The target was a DUF302 domain-containing protein from Caloramator.

Target sequence: MDKFIYEIEVNKRYEDVLDEIAEKLEKAKFGVIWRLNFQDKLKEKGVAYDGNFTILEVCNPYKAKEALEKDVKVGYFLPCKIAVYEEADKVKVGFMDPEYILKNFENEGLNEIAKHVKETIISIINNLK

Starting antibody Fv, with heavy (H:) and light (L:) chains each numbered sequentially: VH: EVQLQQSGPELVQPGASVKISCKTSGYILFISAIHWVKQSHGKSLEWIGGIDPNIDRTSYKQSFKDKATLTVDKSSSTAYMELNSLTSEDSAVYYCATLDQAYWGQGTLVTVSA VL: DILLTQSPAILSVSPGERVSFSCRASQSVSTALHWFQQRINGSPRLLIEYATDLDSGIPSRFSGSGSGTDFTLTINSVESEDIADYYCQQSTGFRRTFGSGTKLEIK

Modelled complex:
């Protein structure tokens, strides 16, 4: 069940984790290019949701270009998404494993890009502890 | 390789406005926000505000909300700060910095004189 | 707004000595506390982010510690190039507040 998601628990405030991860992603040339807070978005549509759950869409533009040049259909899975949310008064940070997702393309060049992106984001997430 | 190049020094009259530019290179703005910082002569650093155009977030220190306006032109990778209604208290060096603050511009001296 | 109190205002030490800079926050900032160096006529330079994390290219003689309200920057063997002003900064909520600074002098 967790083979396609890497996730950790972080002993920091939800809002502080959102700020810290964006700064640390920048050091690895990943920018947060979009974010969605589910509580805010659902409220905007008239639907109440009291949970703290944010999706960050993150991109290294050079790696994204390289991946699209290998197979344009990889675009269905770009940009990478990182979730930051609260569950039972705990903050969790995770993302979908790009190696697991892209393995079915059967493209060694894509596999190498996916491995690099995976290792980079895991390192950043673990540095939040 | 990352550089933030700010516009040159400004000598302006009280009541005027000034617009300071911060051009980024080697690090694409669409993956970074920009912070702006004031330093009056011989004084500490003072955060003015920050802008992240990728998530439509702009934040100001309360004392600067009516003084400063932050904008970004993504196509030229250039951030701007406009200071309005200048007084002698606005005479300072102004810096821009990346989101993680690892890279800073060289500073822009603004001198407000009669 | 969170106040950052830096002490002392001036540190005067000999080359090779260990020196510590104190920063105290008026309320907890968890680990969202950063340290900057500013040499005369220079731009600020990030040394330590998030209390303990050394920025890339910063010499290992610099280290940071603390959490909550009490934070310390340490230089374990001061060199002449370390003559500068040192500032702490907190970053709670995408907003920043700087301390008043500590000037490092070499005897």
């Amino acid at each position: 069940m967790d083979k396609f998601i890497y996730e950790i628990e972080v002993n920091k405030r939800y809002e502080d984790v959102l700020d810290e991860i964006a700064e640390k992603l920048e050091k690895a040339k990943f920018g947060v290019i979009w974010r969605l807070n589910f509580q805010d978005k659902l409220k905007e549509k008239g639907v109440a949701y009291d949970g703290n759950f944010t999706i960050l869409e993150v991109c290294n533009p050079y790696k994204a270009k390289e991946a699209l040049e290998k197979d344009v259909k990889v675009g269905y899975f770009l940009p990478c998404k990182i979730a930051v949310y609260e569950e039972a008064d705990k903050v969790k940070v995770g993302f979908m494993d790009p190696e697991y997702i892209l393995k079915n393309f059967e493209n060694e060049g894509l596999n190498e890009i996916a491995k690099h992106v995976k290792e980079t984001i895991i390192s950043i997430i673990n540095n939040l502890k | 390789e990352v550089q933030l190049q700010q516009s040159g020094p400004e000598l302006v009259q009280p009541g005027a406005s000034v617009k300071i530019s911060c051009k980024t290179s080697g690090y694409i703005l669409f993956i970074s926000a920009i912070h702006w910082v004031k330093q009056s002569h011989g004084k500490s650093l003072e955060w003015i505000g920050g802008i992240d155009p990728n998530i439509d977030r702009t934040s100001y220190k309360q004392s600067f909300k009516d003084k400063a306006t932050l904008t970004v032109d993504k196509s030229s990778s250039t951030a701007y700060m406009e200071l309005n209604s200048l007084t002698s208290e606005d005479s300072a060096v102004y810096y821009c910095a990346t989101l993680d603050q690892a890279y800073w511009g060289q500073g822009t001296l603004v001198t407000v004189s009669a | 707004d969170i106040l950052l109190t830096q002490s002392p205002a001036i540190l005067s030490v000999s080359p090779g000595e260990r020196v510590s800079f104190s920063c105290r926050a008026s309320q907890s900032v968890s680990t969202a506390l950063h340290w900057f160096q500013q040499r005369i006529n220079g731009s600020p330079r990030l040394l330590i982010e998030y209390a303990t994390d050394l920025d890339s290219g910063i010499p290992s003689r610099f280290s940071g510690s603390g959490s909550g309200t009490d934070f310390t920057l340490t230089i374990n063997s001061v060199e002449s190039e370390d003559i500068a002003d040192y500032y702490c900064q907190q970053s709670t909520g995408f907003r920043r507040t700087f301390g008043s600074g500590t000037k490092l002098e070499i005897k």

Every structure and outcome here came from computer prediction, and nothing was measured in a lab.

## Mutant 1: H:Ile31 and H:Leu99

The first mutant combined H:Ile31 to Val in CDR-H1 with H:Leu99 to Phe in CDR-H3, and it was predicted to bind far worse than the starting design. H:Ile31 had made no consistent contact, whereas H:Leu99 had rested against the target's Ala22 and Glu23 and hydrogen-bonded through backbone to Glu26. Perhaps an aromatic ring was too bulky there, but the mutant could not be placed reliably, and either edit may have been responsible.

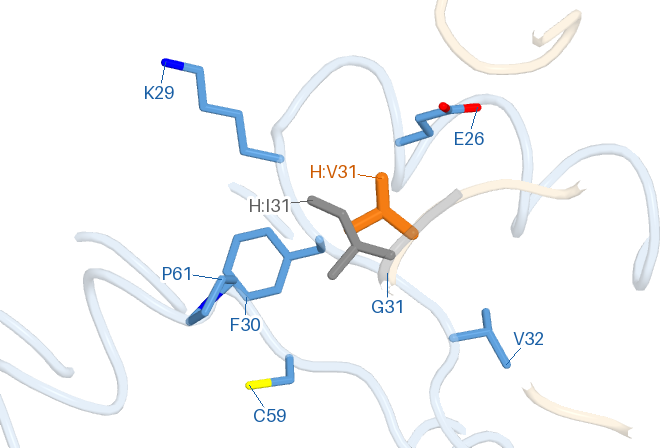
H:Ile31 to Val, overlaid on the earlier pose near target Lys29, Gly31 and Pro61, with the old side chain gray, the new one orange and target residues blue. Here and below, any dashes link polar atoms that lie close in one sampled model; the discussion ignores those that don't recur across predictions.

## Mutant 2: L:Tyr50 and L:Gly93

Over in the light chain, L:Tyr50 to Gly with L:Gly93 to Tyr was strongly disfavored by the calculation. L:Tyr50, in CDR-L2, had lain across Glu20 and Glu23 on a target helix, hydrogen-bonding to the latter. L:Gly93, in CDR-L3, had only grazed target Asp16 and Asp19. So one loop lost a ring and another gained one, and no dependable binding mode emerged. The starting design remained the current lead.

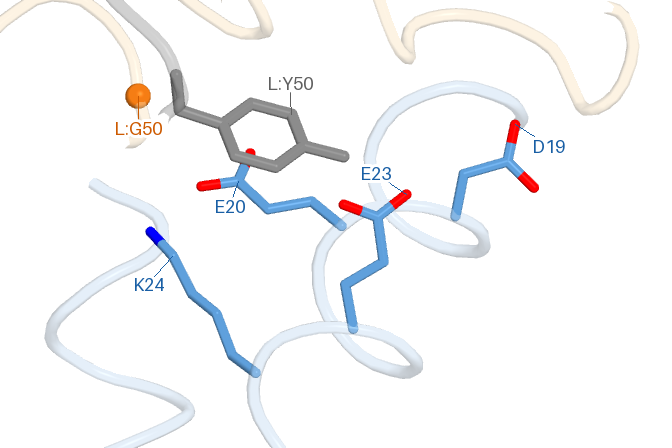
L:Tyr50 to Gly, overlaid on the earlier pose beside target Glu20 and Glu23.

## Mutant 3: H:Asp100 and L:Ala32

Next came H:Asp100 to Ser and L:Ala32 to Ser, and the modelled interface improved. The aspartate in CDR-H3 had been a compromise: it formed a salt bridge with target Lys27 but sat near the negative charge of Glu26. Neutral serine stayed against Lys27 and hydrogen-bonded to target Glu23. Relief of repulsion seemed the likeliest explanation, since neither residue at L:32, in CDR-L1, held a lasting contact. Both edits were carried forward.

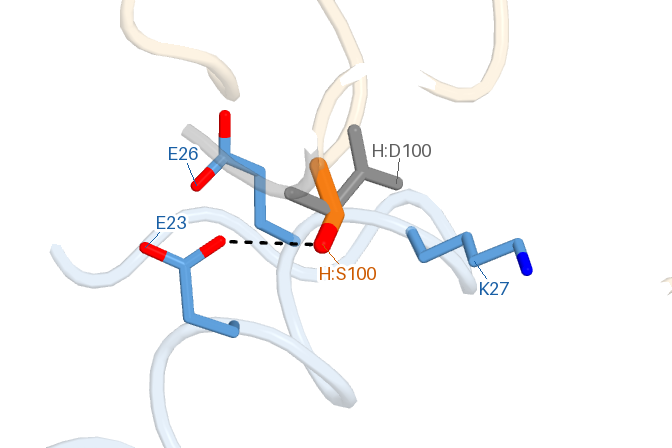
H:Asp100 to Ser among target Glu23, Glu26 and Lys27.

## Mutant 4: L:Thr31

A single edit in CDR-L1, L:Thr31 to Arg, was predicted to impair binding severely. The threonine had just brushed target Lys12 and Glu20. You might have imagined arginine pairing with that glutamate, but the prediction gave no trustworthy arrangement of the complex. Its bulk, or its charge near Lys12, may have interfered, though the contacts did not settle this.

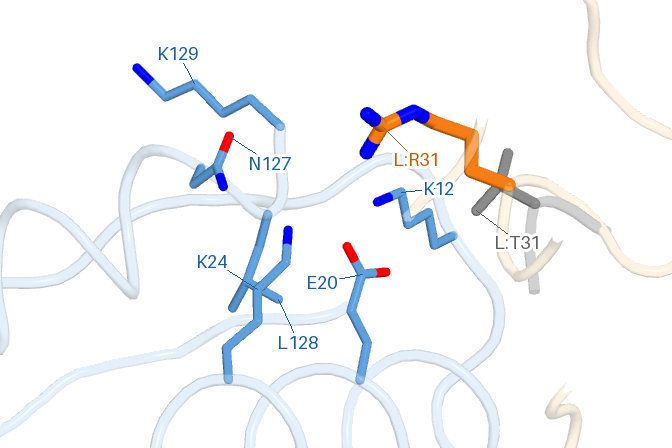
L:Thr31 to Arg near target Lys12, Glu20 and Lys24.

## Mutant 5: H:Asn54 and L:Asp55

With H:Asn54 to Tyr and L:Asp55 to Trp, the modelled interface deteriorated sharply. H:Asn54, in CDR-H2, had skimmed Val32 and Ile33 on a target strand, while L:Asp55, in CDR-L2, had formed a salt bridge with target Lys27. Tryptophan could not supply that charge, and both new rings needed room. With the antibody's placement uncertain, those possible costs could not be separated.

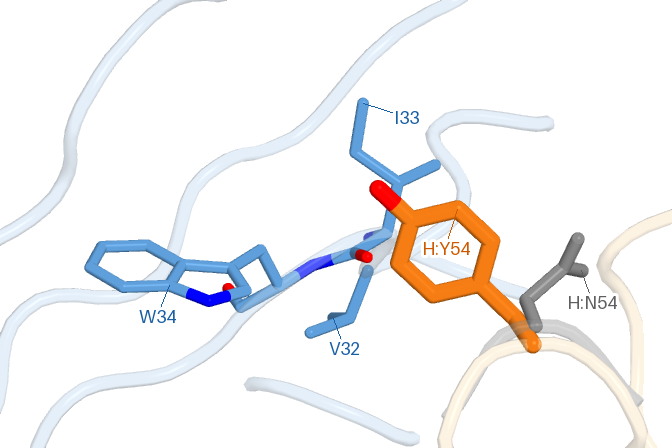
H:Asn54 to Tyr, overlaid on the earlier pose by target Val32, Ile33 and Trp34.

## Mutant 6: H:Asn54

What about H:Asn54 to Lys on its own? Predicted binding was essentially unchanged. Where asparagine had hardly met the target, lysine made a salt bridge to Glu26 and leaned on Val32. The antibody also shifted, gaining contacts that included a salt bridge from H:Arg57 to target Asp19, while H:Ile31 came away from target Lys29, Gly31 and Pro61. Gains and losses apparently cancelled, and the edit was not kept.

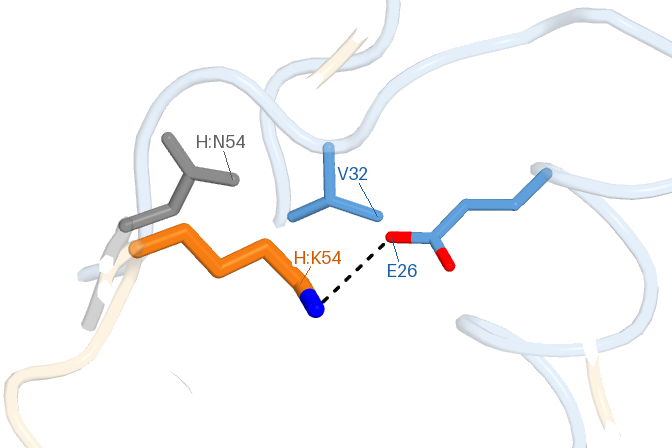
H:Asn54 to Lys with target Glu26 and Val32, the old binder overlaid on the new pose.

## Mutant 7: H:Ile55 and L:Asp53

The pair H:Ile55 to Leu and L:Asp53 to Glu was predicted to improve binding. In CDR-H2, isoleucine had contacted target Val32, and leucine, branching farther from the backbone, reached Trp34 as well. In CDR-L2, glutamate preserved the salt bridge to target Lys24, but lost a hydrogen bond to Asn127 and approached the like charge of Glu20. The broader hydrophobic contact looked the more plausible benefit, although neither edit was tested alone. This became the current lead.

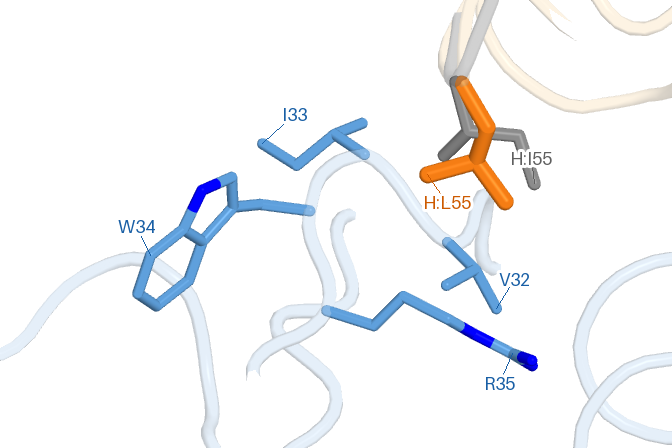
H:Ile55 to Leu alongside target Val32, Ile33, Trp34 and Arg35.

## Mutant 8: H:Ser100

The reversal H:Ser100 to Asp was expected to hurt a great deal. Aspartate recovered its salt bridge with target Lys27 and a backbone hydrogen bond to Glu26, but it gave up serine's hydrogen bond to Glu23 and again put negative charge beside Glu26. Here the position was isolated, and the result suggested that one salt bridge could not pay for an acid in such acidic surroundings. Serine stayed.

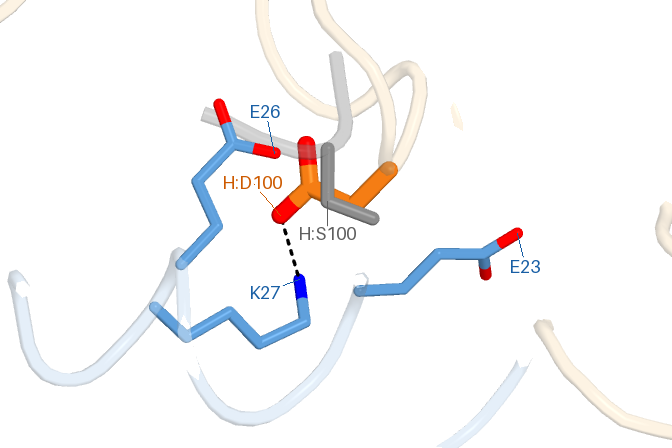
H:Ser100 to Asp with target Glu23, Glu26 and Lys27.

## Mutant 9: H:Ser32 and L:Ser30

The calculation disfavored H:Ser32 to Gly together with L:Ser30 to Met. In CDR-H1, serine's hydrogen bond to target Glu26 dwindled to a faint touch, although neighboring H:Ala33 picked up a backbone hydrogen bond to that glutamate. In CDR-L1, serine had grazed target Asp16, and methionine added only glancing contacts with Lys12 and Arg13. These gains probably fell short of replacing the hydroxyl at H:32.

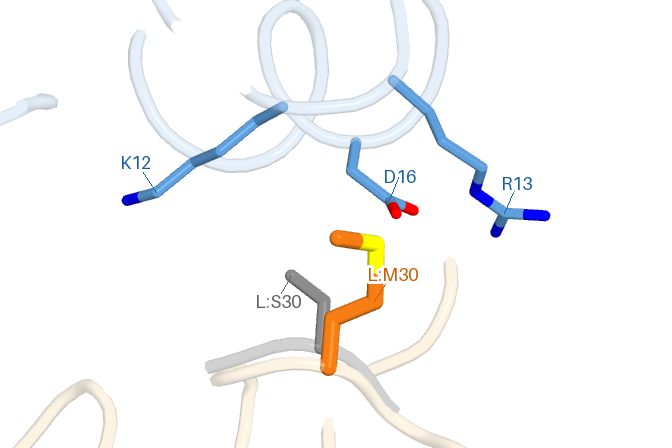
L:Ser30 to Met near target Lys12, Arg13 and Asp16.

## Mutant 10: H:Ile31 and H:Ser100

A mutant carrying H:Ile31 to Ala and H:Ser100 to Gln was predicted to bind much worse. In the current lead, H:Ile31 nestled against target Lys29, Gly31 and Pro61, and H:Ser100 fitted against Glu23 and Lys27, with a hydrogen bond to Glu23. Alanine may have been too short for the first site, or glutamine too long for the second. No credible complex was available to tell us which.

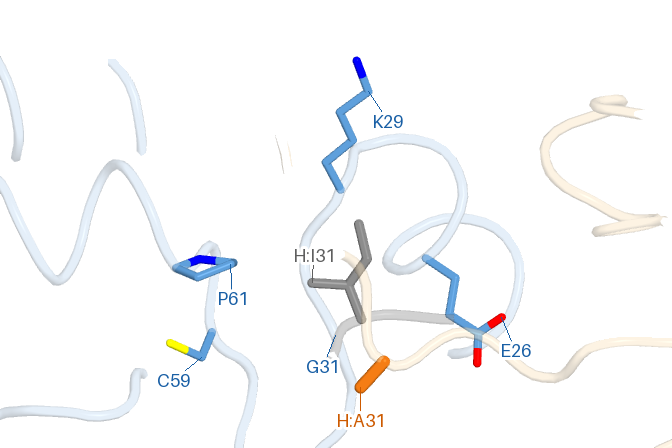
H:Ile31 to Ala, overlaid on the earlier pose by target Lys29, Gly31 and Pro61.

## Mutant 11: H:Asn54

Back in CDR-H2, H:Asn54 to Leu made the modelled interface deteriorate badly. Asparagine now lay against target Ile33, so a hydrophobic residue of similar size might have seemed a natural fit, yet the antibody no longer found a well-defined position. Since lysine had been tolerated earlier, asparagine was not the only option. Leucine may have disturbed the loop, but the contacts offered no explanation.

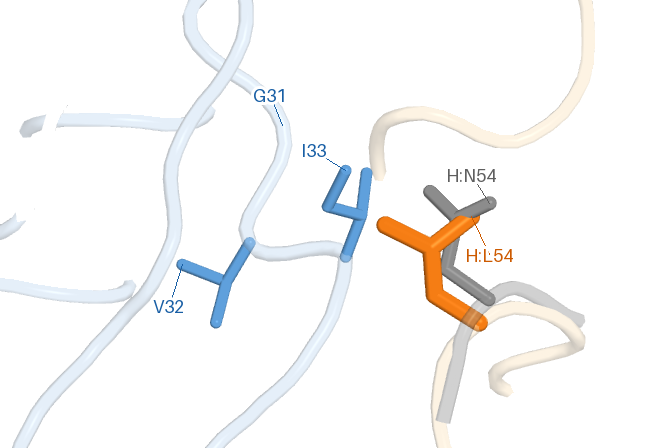
H:Asn54 to Leu, overlaid on the earlier pose next to target Gly31, Val32 and Ile33.

## Mutant 12: H:Ile31 and H:Asn54

Combining H:Ile31 to Val with H:Asn54 to Arg was predicted to impair binding greatly. Valine shortened the side chain that met target Lys29, Gly31 and Pro61, and arginine enlarged the one against Ile33. The resulting structure was too uncertain to read. Notice that every mutant that trimmed H:Ile31 had fared poorly, but always in the company of a second edit.

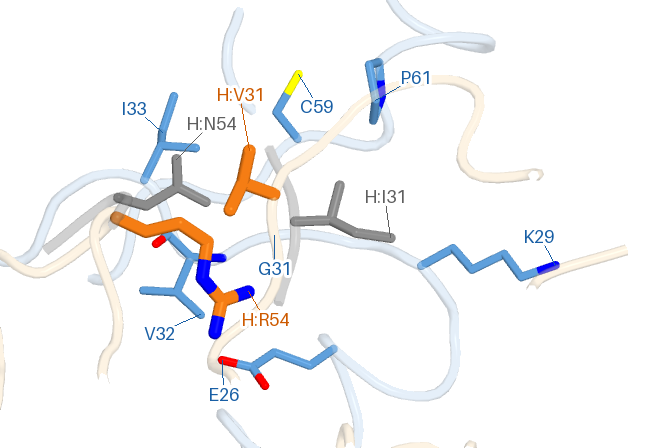
H:Asn54 to Arg and H:Ile31 to Val, overlaid on the earlier pose near target Lys29, Gly31, Ile33 and Pro61.

## Mutant 13: H:Leu55 and L:Asp55

Then came H:Leu55 to Val and L:Asp55 to Tyr, a pairing heavily disfavored by the calculation. Leucine had spanned target Val32 and Trp34, and aspartate had paired with Lys27. Valine offered less reach and tyrosine no negative charge, so either site could have suffered. As with the earlier aromatic replacement of L:Asp55, the antibody could not be positioned with confidence.

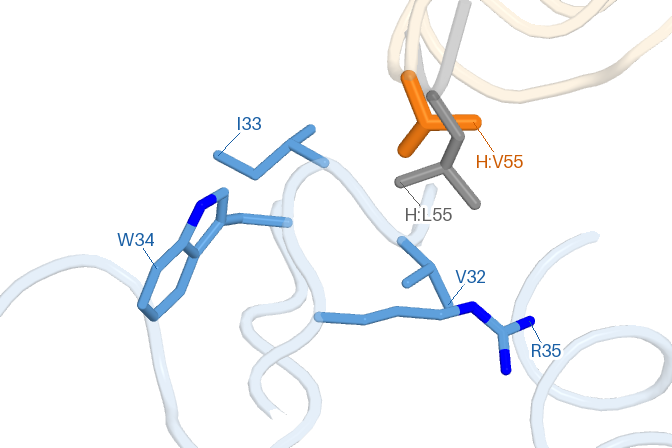
H:Leu55 to Val beside target Val32, Trp34 and Arg35.

## Mutant 14: H:Ser32 and H:Leu55

Together, H:Ser32 to Gly and H:Leu55 to Ser were expected to hurt. The small, polar serine at H:55 kept none of leucine's contact with target Val32 and Trp34. Glycine again forfeited the hydrogen bond to target Glu26. New backbone hydrogen bonds, from H:Ala33 to target Glu26 and from H:Ile28 to target Tyr62, apparently did not make up the difference.

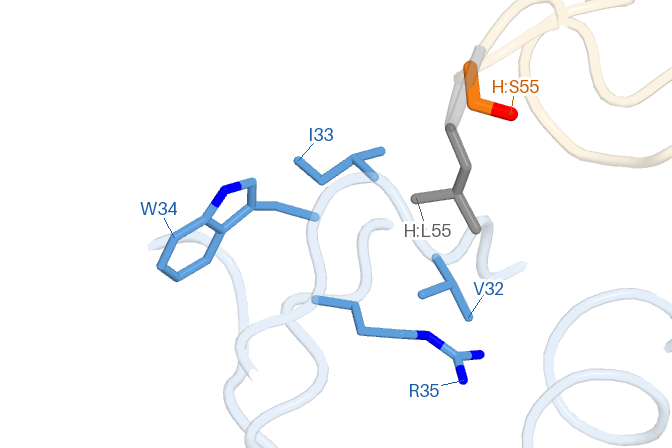
H:Leu55 to Ser with target Val32, Ile33 and Trp34.

## Mutant 15: H:Ser100 and L:Gly93

With H:Ser100 to Leu and L:Gly93 to Asn, the antibody was predicted to bind worse. Leucine still pressed against target Glu23 and Lys27, but it had no hydroxyl to offer Glu23, and the hydrogen bond from H:Ser32 to target Glu26 disappeared too. At L:93, asparagine retained glycine's backbone hydrogen bond to target Asp19. That pointed toward the heavy-chain edit, without proving it.

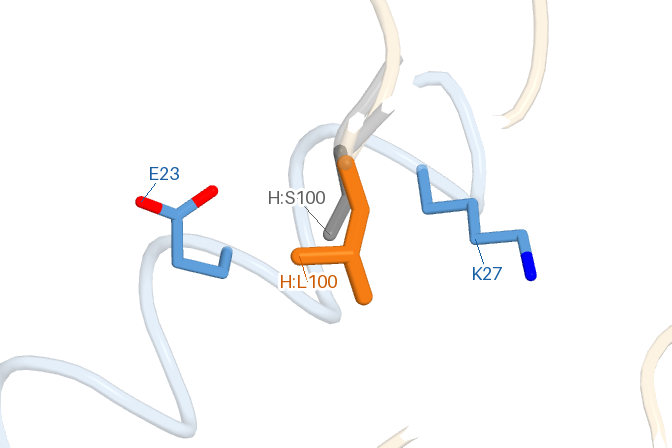
H:Ser100 to Leu next to target Glu23 and Lys27.

## Mutant 16: H:Ala33

H:Ala33 to Gly, the removal of one methyl group in CDR-H1, was favored by the calculation. Alanine had made only marginal contact with target Glu26, and glycine made none that persisted, so this residue's own contacts did not explain the gain. Extra room or flexibility may have let its neighbors settle around the glutamate. The edit joined the current lead.

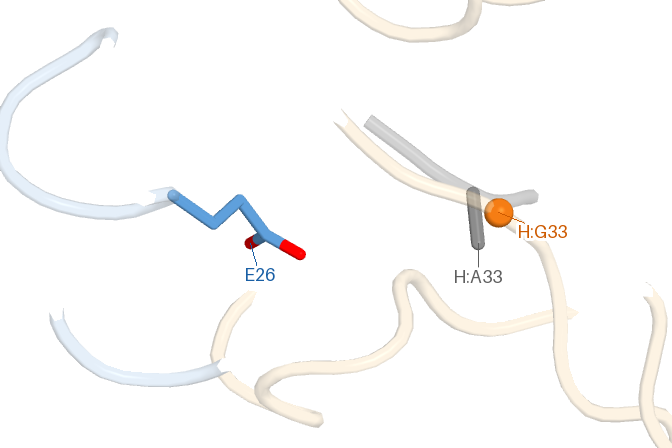
H:Ala33 to Gly near target Glu26.

## Mutant 17: L:Tyr50

L:Tyr50 to Gly, this time alone, was predicted to impair binding. The ring's contact with target Glu20 and Glu23 vanished, along with its hydrogen bond to Glu23. Other interactions appeared, including salt bridges from H:Arg57 to target Asp19 and from L:Glu49 to target Lys24. They seemingly could not replace a side chain that both covered the helix and bonded to it, and the tyrosine stayed.

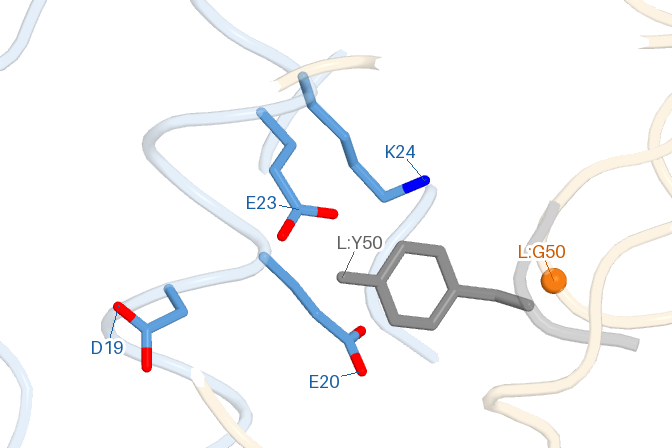
L:Tyr50 to Gly beside target Asp19, Glu20, Glu23 and Lys24.

## What the predictions favored

The best design overall was mutant 16, predicted to bind far better than the start, with a confidently modelled interface. It carried H:Ala33 to Gly, H:Ile55 to Leu, H:Asp100 to Ser, L:Ala32 to Ser and L:Asp53 to Glu.

Final sequence: VH: EVQLQQSGPELVQPGASVKISCKTSGYILFISGIHWVKQSHGKSLEWIGGIDPNLDRTSYKQSFKDKATLTVDKSSSTAYMELNSLTSEDSAVYYCATLSQAYWGQGTLVTVSA VL: DILLTQSPAILSVSPGERVSFSCRASQSVSTSLHWFQQRINGSPRLLIEYATELDSGIPSRFSGSGSGTDFTLTINSVESEDIADYYCQQSTGFRRTFGSGTKLEIK

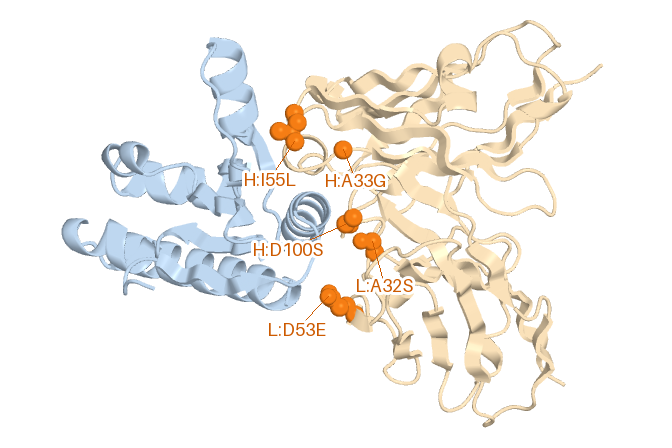
The whole final complex, with the target pale blue, the binder pale orange and side chains that differ from the start as orange spheres.

So what did this target want? Around its acidic Glu23 and Glu26, the predictions favored hydrogen-bond donors. In the final model, H:Ser32, H:Thr98 and H:Ser100 all bonded to Glu26, H:Leu99 added a backbone hydrogen bond, and glycine was preferred to alanine at H:33. Glu23 was met by the ring and hydroxyl of L:Tyr50 and the positive charge of L:Arg96. The target's lysines took acidic partners from the light chain: L:Glu53 for Lys24, and L:Asp55 and the framework residue L:Glu49 for Lys27.

Beyond the helix, the favored designs offered hydrophobic side chains with enough reach, H:Ile31 against target Lys29 through Gly31 and Pro61, and H:Leu55 against target Val32, Trp34 and Arg35.

The clearest things to avoid, judged by single edits, were aspartate at H:100, leucine at H:54, arginine at L:31 and glycine at L:50. Paired edits also cautioned against shrinking H:Ile31, H:Ser32 or H:Leu55, enlarging H:Leu99 or H:Ser100, and trading L:Asp55 for an aromatic. Above all, where the target's acids and lysines crowded together at H:100, the predictions favored a small, neutral hydroxyl over another salt bridge.